Mutating a minibinder against a Castellaniella DUF2190 family protein

The target was a DUF2190 family protein from Castellaniella, or possibly one domain of it: MAIDYPQIAEGAHAAILDAGGPVTLIQPGASEYIPGQGMVTQPDIEHPCTGVVFDFGLHQSGAAFTAGSLIEAGDKQLYLSPEGVPAAIGPGFRVQAFGESFTVVSVKATAPAGVPVLYECQLRR

The starting binder was a three-helix design of 90 residues: DAEEEEAKLRKLARLYYDGGGPIIDVIKEQVEKLEEVEEKAEELEDADDDEKEEIEEEIDEILELMEDGWKKARKMFKKAKAKAKKKLAQ

In silico complex, binder last:
């Protein structure tokens, strides 16, 4: 039996698109030292994506979002369609969504058989 | 103009931030169902013919429920977004 995980991802994308809208992921530019030129930092990379942002419930403060990352008051959760999301997504990315800006603290990927279906991101101002 | 548009977007987003509970529950249910599908797919590798048929039927049932769940979430999101846009226009 072959499970069509890409079709499931399309369903998740449609739901997230209906709920939310454009979200920009900002991937920090790579830095390196080049002899003769010194430290060179590449520009940040913007990735247009689709997502929706929610508060965490009040009872969730102090609980773990991922191993090693506790939910703090004021944190937001982002439900992110996999379309346009770079494989490098992780802590240190920034998010611009609905007129606000956040830092990605941690990410949970739901990617059965390596096929991304959904990302859940813990966001912090 | 840009400042006004940003303020409208923030107001819409706040209504979504505050109104997410039942919608979040649906999404979490979908993640749980997908995890269950993945677990059952692993069980197929060691299943005999009778077990394999039973597990495949269980997977198909979960996949049908997941399709219904995405449709339910989309309906809930559309309703919440329309309500937010109506409030924003007032």
């Amino acid at each position: 039996m072959a499970i069509d995980y890409p079709q499931i991802a399309e369903g998740a994308h449609a739901a997230i698109l209906d709920a939310g809208g454009p979200v920009t992921l900002i991937q920090p530019g790579a830095s390196e030292y080049i002899p003769g030129q010194g430290m060179v930092t590449q520009p940040d990379i913007e990735h247009p994506c689709t997502g929706v942002v929610f508060d965490f419930g009040l009872h969730q403060s102090g609980a773990a979002f991922t191993a090693g990352s506790l939910i703090e008051a004021g944190d937001k959760q982002l439900y992110l369609s996999p379309e346009g999301v770079p494989a490098a997504i992780g802590p240190g990315f920034r998010v611009q969504a609905f007129g606000e800006s956040f830092t990605v603290v941690s990410v949970k990927a739901t990617a059965p058989a390596g096929v991304p279906v959904l990302y859940e991101c813990q966001l912090r101002r | 103009d840009a400042e006004e548009e940003e303020a409208k977007l923030r107001k819409l987003a706040r209504l979504y931030y505050d109104g997410g509970g039942p919608i979040i529950d649906v999404i979490k249910e979908q993640v749980e169902k997908l995890e269950e599908v993945e677990e059952k797919a692993e069980e197929l590798e060691d299943a005999d013919d009778d077990e394999k048929e039973e597990i495949e039927e269980e997977i198909d049932e979960i996949l049908e429920l997941m399709e219904d769940g995405w449709k339910k979430a989309r309906k809930m999101f559309k309703k919440a977004k329309a309500k937010a846009k109506k409030k924003l226009a007032q």

The site ran from the target's N-terminal Met1 and Ile3, along a helical stretch from Tyr5 to Ala19, onto strands bearing Phe54, Tyr79 and Leu118 and a loop at Pro112. All structures and binding outcomes here were computed, not measured. Each round mutated the best binder so far, called the reference.

Round 1 made L34I+E38H in the binder's second helix. Leu34 had touched target Tyr5, Ile8, Pro112 and Val117, and Glu38 had touched Pro112. Predicted binding was stronger, and both mutations entered the reference. Ile34 met target Ile8, Thr110 and Pro112, while His38 lay against Tyr5, Pro112 and Ala113 and hydrogen-bonded to Tyr5. A ring that both packs and hydrogen-bonds may suit this corner, though neither mutation was tested alone.

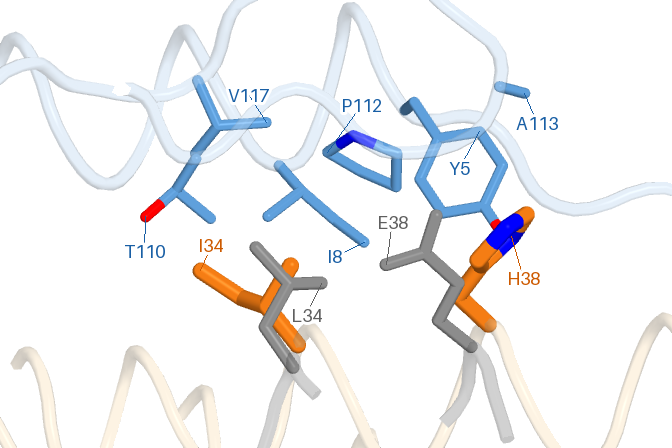
L34I+E38H beside target Tyr5, Ile8 and Pro112, with old side chains gray, new ones orange and target residues blue. The close-ups each come from a single predicted structure, whose polar contacts are dashed; only those that persist from model to model count as bonds in the text.

Round 2 tried V31A+M66F+K81I. Binder Val31 had rested on target Leu118 and Met66 on Ile8, while Lys81 grazed Asp18 through Gly20. The set was predicted to weaken binding. Phe66 kept its partner, but Ala31 scarcely reached target Leu118, so lost hydrophobic packing may have contributed.

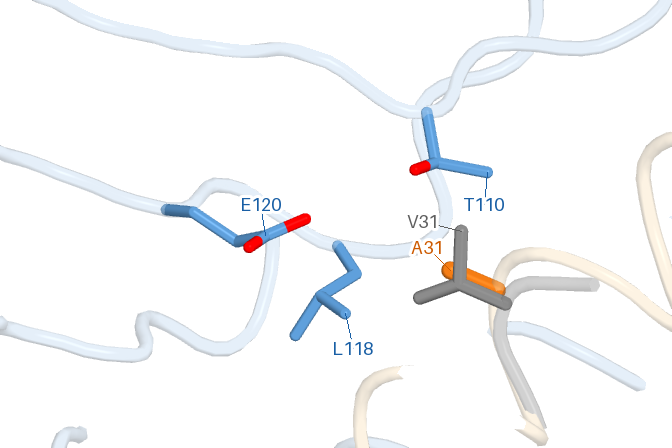
V31A near target Thr110, Leu118 and Glu120.

Round 3 introduced V37I+E56D+F77L, where the old side chains had met target Ile3, Met1 and the Ala15/Ala19 pair, respectively. Predicted binding was much weaker. Ile37 still reached target Ile3, but Asp56 only brushed Met1 and Leu77 kept just Ala19. The two smaller residues probably covered the target less well.

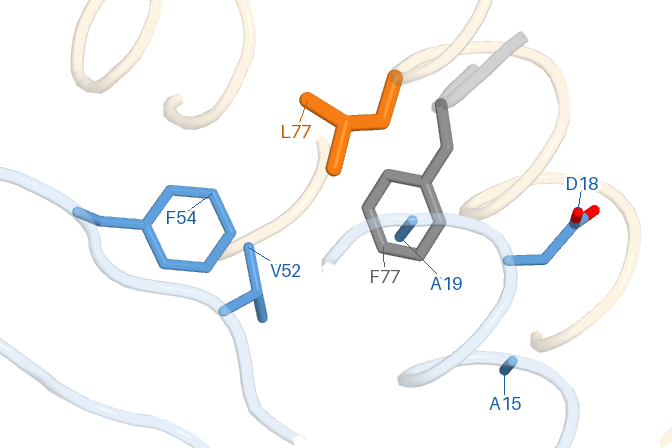
F77L with target Ala15, Asp18 and Ala19.

In round 4 came R10E+R14I+R74N. Binder Arg10 had skimmed target Phe98 and Gly99, Arg14 had no lasting partner, and Arg74 had touched Ala15 and formed a salt bridge with target Asp18. This variant was inferior by the score. Ile14 found target Phe98 and Asn74 hydrogen-bonded to the Ala15 backbone, which perhaps could not repay the lost charge pair.

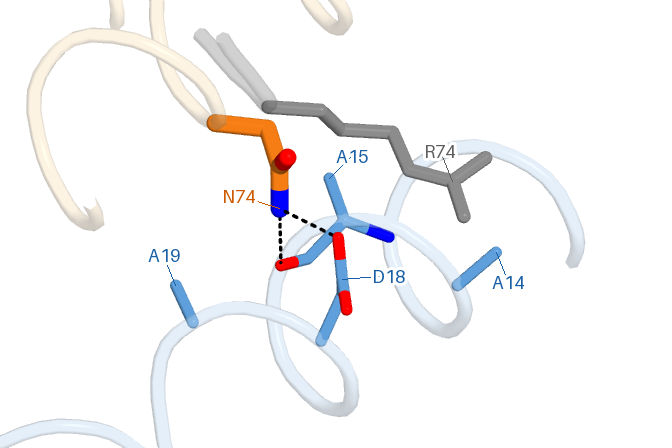
R74N beside target Ala14, Ala15 and Asp18.

Round 5 placed E56N+W70F+F77L in the third helix. Binder Glu56 had touched target Met1, Trp70 had covered Gly11, Ala12 and Ala15, and Phe77 had met Ala15 and Ala19. The mutations were predicted to diminish binding greatly. The binder could not be placed reliably on the target, leaving no contacts to interpret.

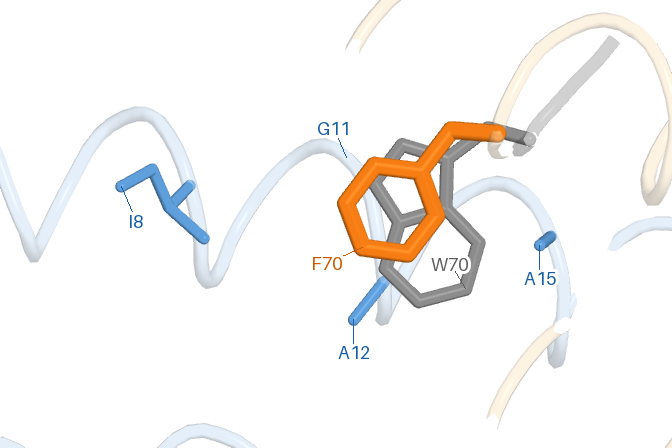
W70F with target Gly11, Ala12 and Ala15.

Round 6 enlarged two residues with I24F+A41Y. Binder Ile24 had sat against target Phe54 and Tyr79, and Ala41 against Ile3. The design was predicted to bind worse. Tyr41 contacted the target's first three residues and hydrogen-bonded to the Met1 backbone, while Phe24 kept target Tyr79 but traded Phe54 for Gln77. That trade may have outweighed the gains.

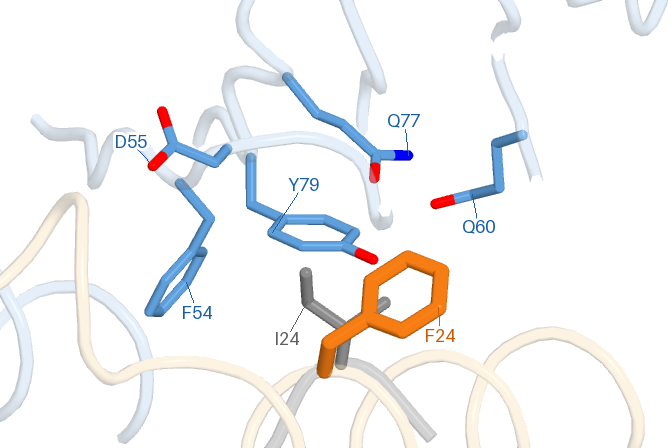
I24F among target Phe54, Gln77 and Tyr79.

Round 7 tested Y17H+V37A+F77W. Binder Tyr17 had touched target Val53 and Phe54, with a backbone hydrogen bond to Asp55; Val37 had met Ile3, and Phe77 had met Ala15 and Ala19. Predicted binding was weaker. The binder shifted, and Trp77 hydrogen-bonded to the target backbone at Asp18 and Ala19. However, His17 had no stable partner and Ala37 hardly reached target Ile3, plausibly the greater cost.

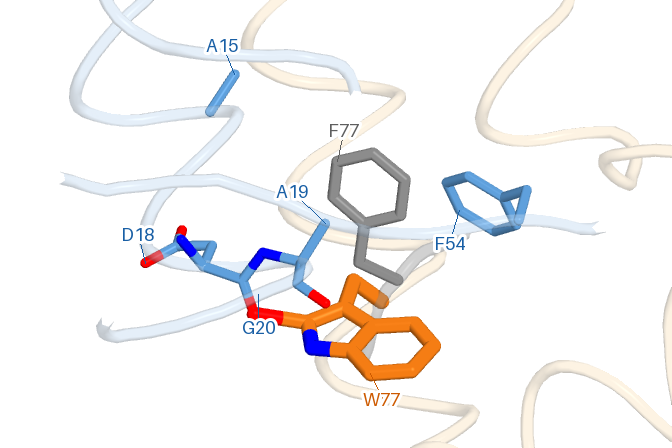
F77W near target Asp18, Ala19 and Gly20.

Round 8 made R10Q+W70I. Binder Arg10 had lightly touched target Phe98 and Gly99, while Trp70 lay across Gly11, Ala12 and Ala15. The pair was predicted to weaken binding sharply. The binder moved, Gln10 grazed target Gly20, and Ile70 kept only Gly11. Glycine and alanine leave a shallow surface on a helix, which a broad indole probably covers better than a compact, branched side chain.

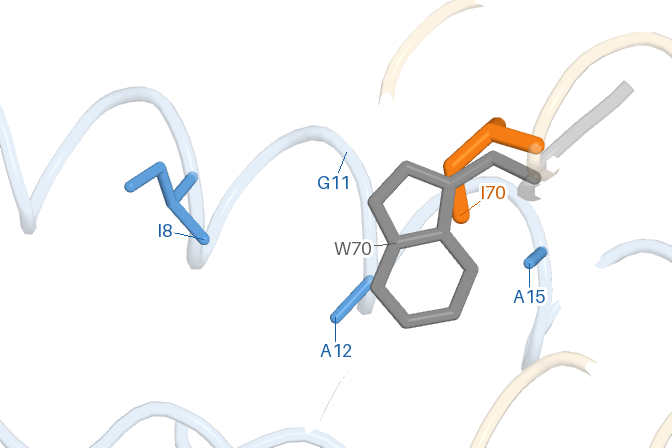
W70I facing target Gly11, Ala12 and Ala15.

Round 9 brought G21Q+I27F+A41E to the second helix. Binder Gly21 had lacked a regular partner, Ile27 had touched target Tyr79, and Ala41 had touched Ile3. The set was predicted to boost binding, and all three mutations joined the reference. Phe27 spanned target Ala15, Ile16, Phe54 and Tyr79, Glu41 kept Ile3 and added packing and a hydrogen bond with Tyr5, and Gln21 just brushed Gln60. The ring bridging the target's helix and strands and the new hydrogen bond were both plausible contributors.

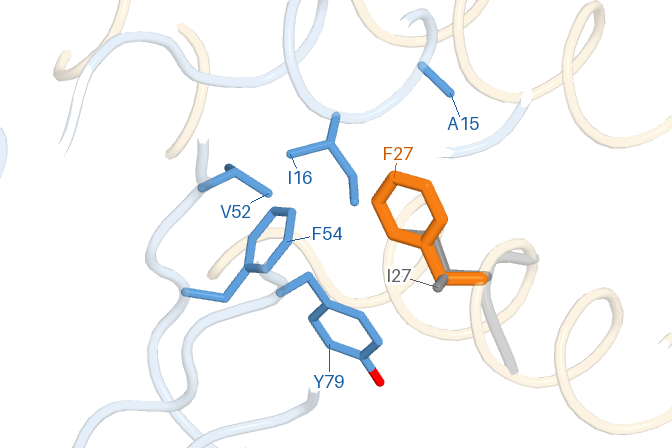
I27F among target Ala15, Ile16, Phe54 and Tyr79.

Round 10 combined M66F+F77L. In the new reference, Met66 had touched target Ile8, and Phe77 had touched target Asp18 and Ala19. The variant was far inferior by the score. Both replacements kept those partners, so the contacts did not explain the drop.

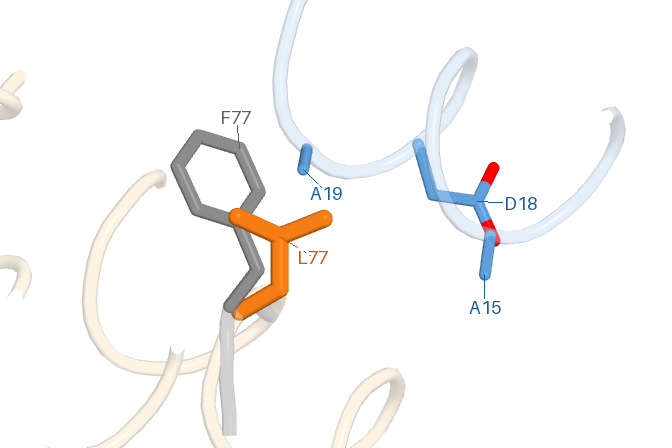
F77L beside target Ala15, Asp18 and Ala19.

Round 11 tried M66K+W70Y, changing the residue that met target Ile8 and the one covering Gly11, Ala12 and Ala15. Predicted binding was far weaker. Lys66 made no persistent contact, Tyr70 held only target Ala12, and the binder shifted, its Phe27 leaving target Phe54. A charge near a hydrophobic patch and a smaller ring could each have unsettled the fit.

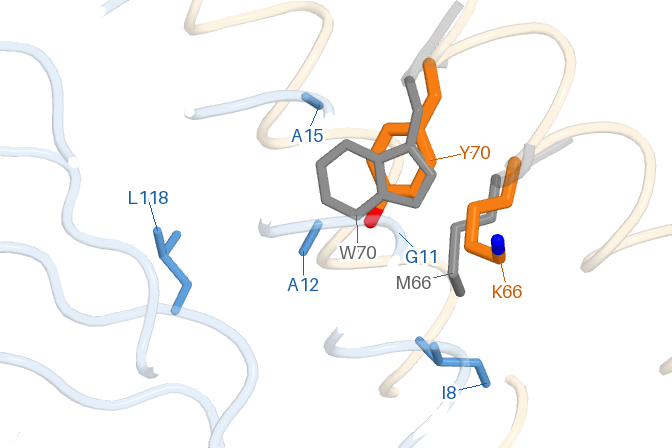
M66K+W70Y with target Ile8, Gly11, Ala12 and Ala15.

Round 12 introduced F27V+R74Y. Binder Phe27 had bridged target Ala15, Ile16, Phe54 and Tyr79, while Arg74 had lain along Ala14 and Ala15 and paired with target Asp18. This design was predicted to bind much worse. Val27 reached only target Tyr79, and Tyr74 touched Asp18 without a salt bridge. Lost packing and lost charge pairing may both have mattered.

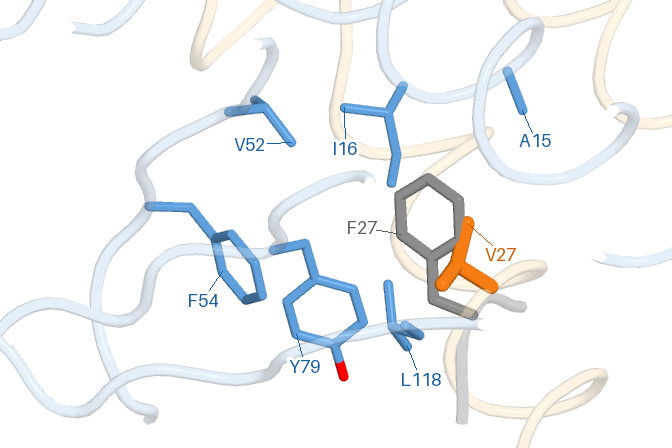
F27V among target Ala15, Ile16, Phe54 and Tyr79.

In round 13 came H38T+E56M+I59V. Binder His38 had hydrogen-bonded to target Tyr5 and touched Pro112 and Ala113; Glu56 had met Met1, and Ile59 both Met1 and Ile3. The mutations were predicted to diminish binding. Met56 kept its partner, but Thr38 lost the hydrogen bond and Val59 retained only target Ile3, suggesting that those two side chains lacked reach.

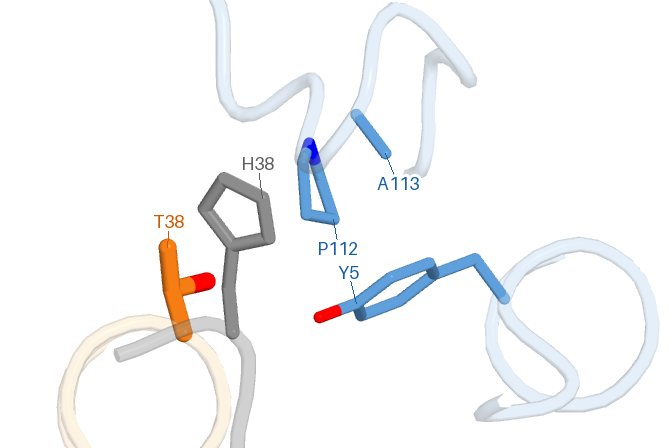
H38T near target Tyr5, Pro112 and Ala113.

Round 14 tested F27N+E56Q+D60S. Binder Phe27 had sat among target Ala15, Ile16, Phe54 and Tyr79, while Glu56 and, faintly, Asp60 had touched target Met1. Predicted binding was much weaker. The Met1 contacts persisted, but Asn27 kept only target Tyr79, and binder Val31 lost Leu118. A small polar amide seemed poorly suited to this hydrophobic pocket.

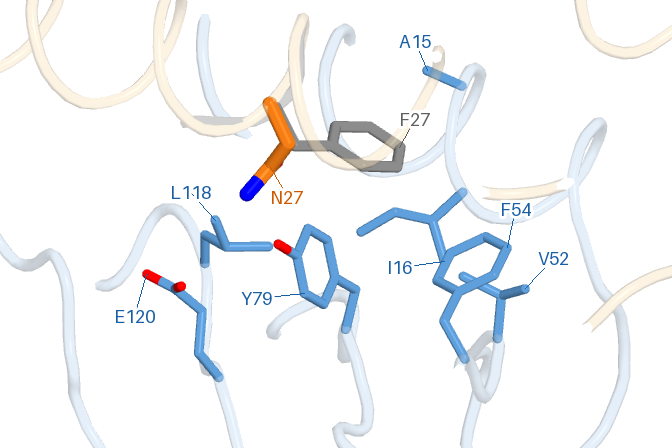
F27N with target Ile16, Phe54, Tyr79 and Leu118.

Round 15 made H38N+E41D+F77L. Binder His38 and Glu41 had both hydrogen-bonded to target Tyr5, the former also touching Pro112 and Ala113 and the latter Ile3; Phe77 had covered target Asp18 and Ala19. The result was inferior by the score. Both hydrogen bonds survived, yet Asn38 lost target Ala113, Asp41 no longer packed against Tyr5, and Leu77 kept only Ala19. Thinner packing was a likely cause.

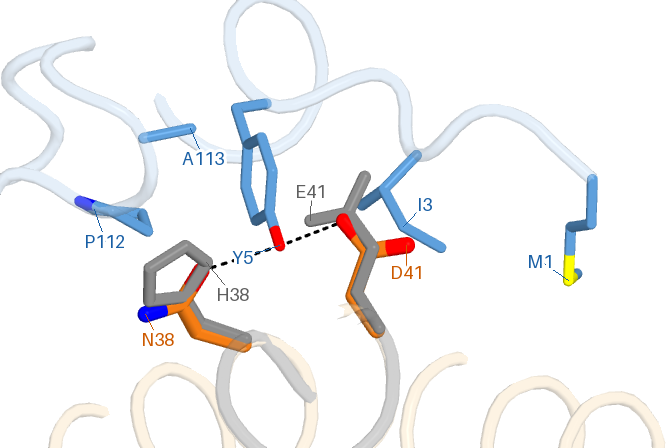
H38N+E41D beside target Ile3, Tyr5 and Pro112.

Round 16 tried E41R+L63S+W70Y. Binder Glu41 had engaged target Ile3 and Tyr5, Leu63 had grazed Ile8, and Trp70 had covered Gly11, Ala12 and Ala15. The set was predicted to weaken binding severely. No dependable arrangement of the complex emerged, so contacts offered no explanation, although the drop matched the other rounds that replaced Trp70.

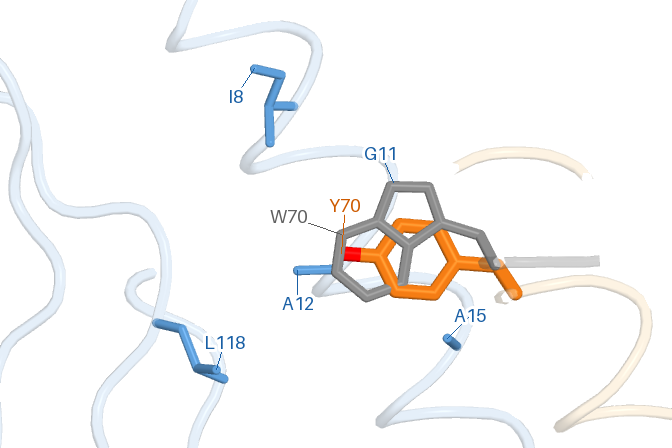
W70Y near target Ile8, Gly11, Ala12 and Ala15.

The best design overall came from round 9, carried G21Q+I27F+L34I+E38H+A41E, and was predicted to bind far better than the start, with a confidently modelled interface: DAEEEEAKLRKLARLYYDGGQPIIDVFKEQVEKIEEVHEKEEELEDADDDEKEEIEEEIDEILELMEDGWKKARKMFKKAKAKAKKKLAQ

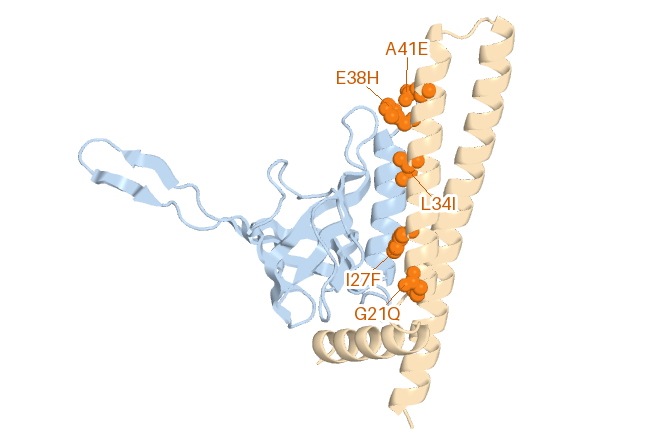
The final complex, with the target pale blue, the binder pale orange and side chains that differ from the start as orange spheres.

The predictions favored a binder whose second and third helices laid broad aromatic rings against the target's helix. Binder Trp70 covered target Gly11, Ala12 and Ala15, Phe27 reached between that helix and Phe54 and Tyr79, and Phe77 lay over Asp18 and Ala19. Hydrophobic binder residues surrounded them: Ile24 on target Phe54 and Tyr79, Val31 on Leu118, Ile34 and Met66 on Ile8, and Val37 and Ile59 on Ile3. The favored polar residues were long enough to pack as well as pair, with binder His38 and Glu41 at target Tyr5, and Arg74 at target Asp18.

The predictions disfavored every variant that replaced binder Trp70 or Phe27 with something smaller, removed the charge of Arg74, shortened His38, or exchanged Phe77 for leucine or tryptophan. Because mutations always came in groups, these preferences remained inferences about individual positions, best supported where the pattern recurred, as at Trp70, Phe27 and Phe77.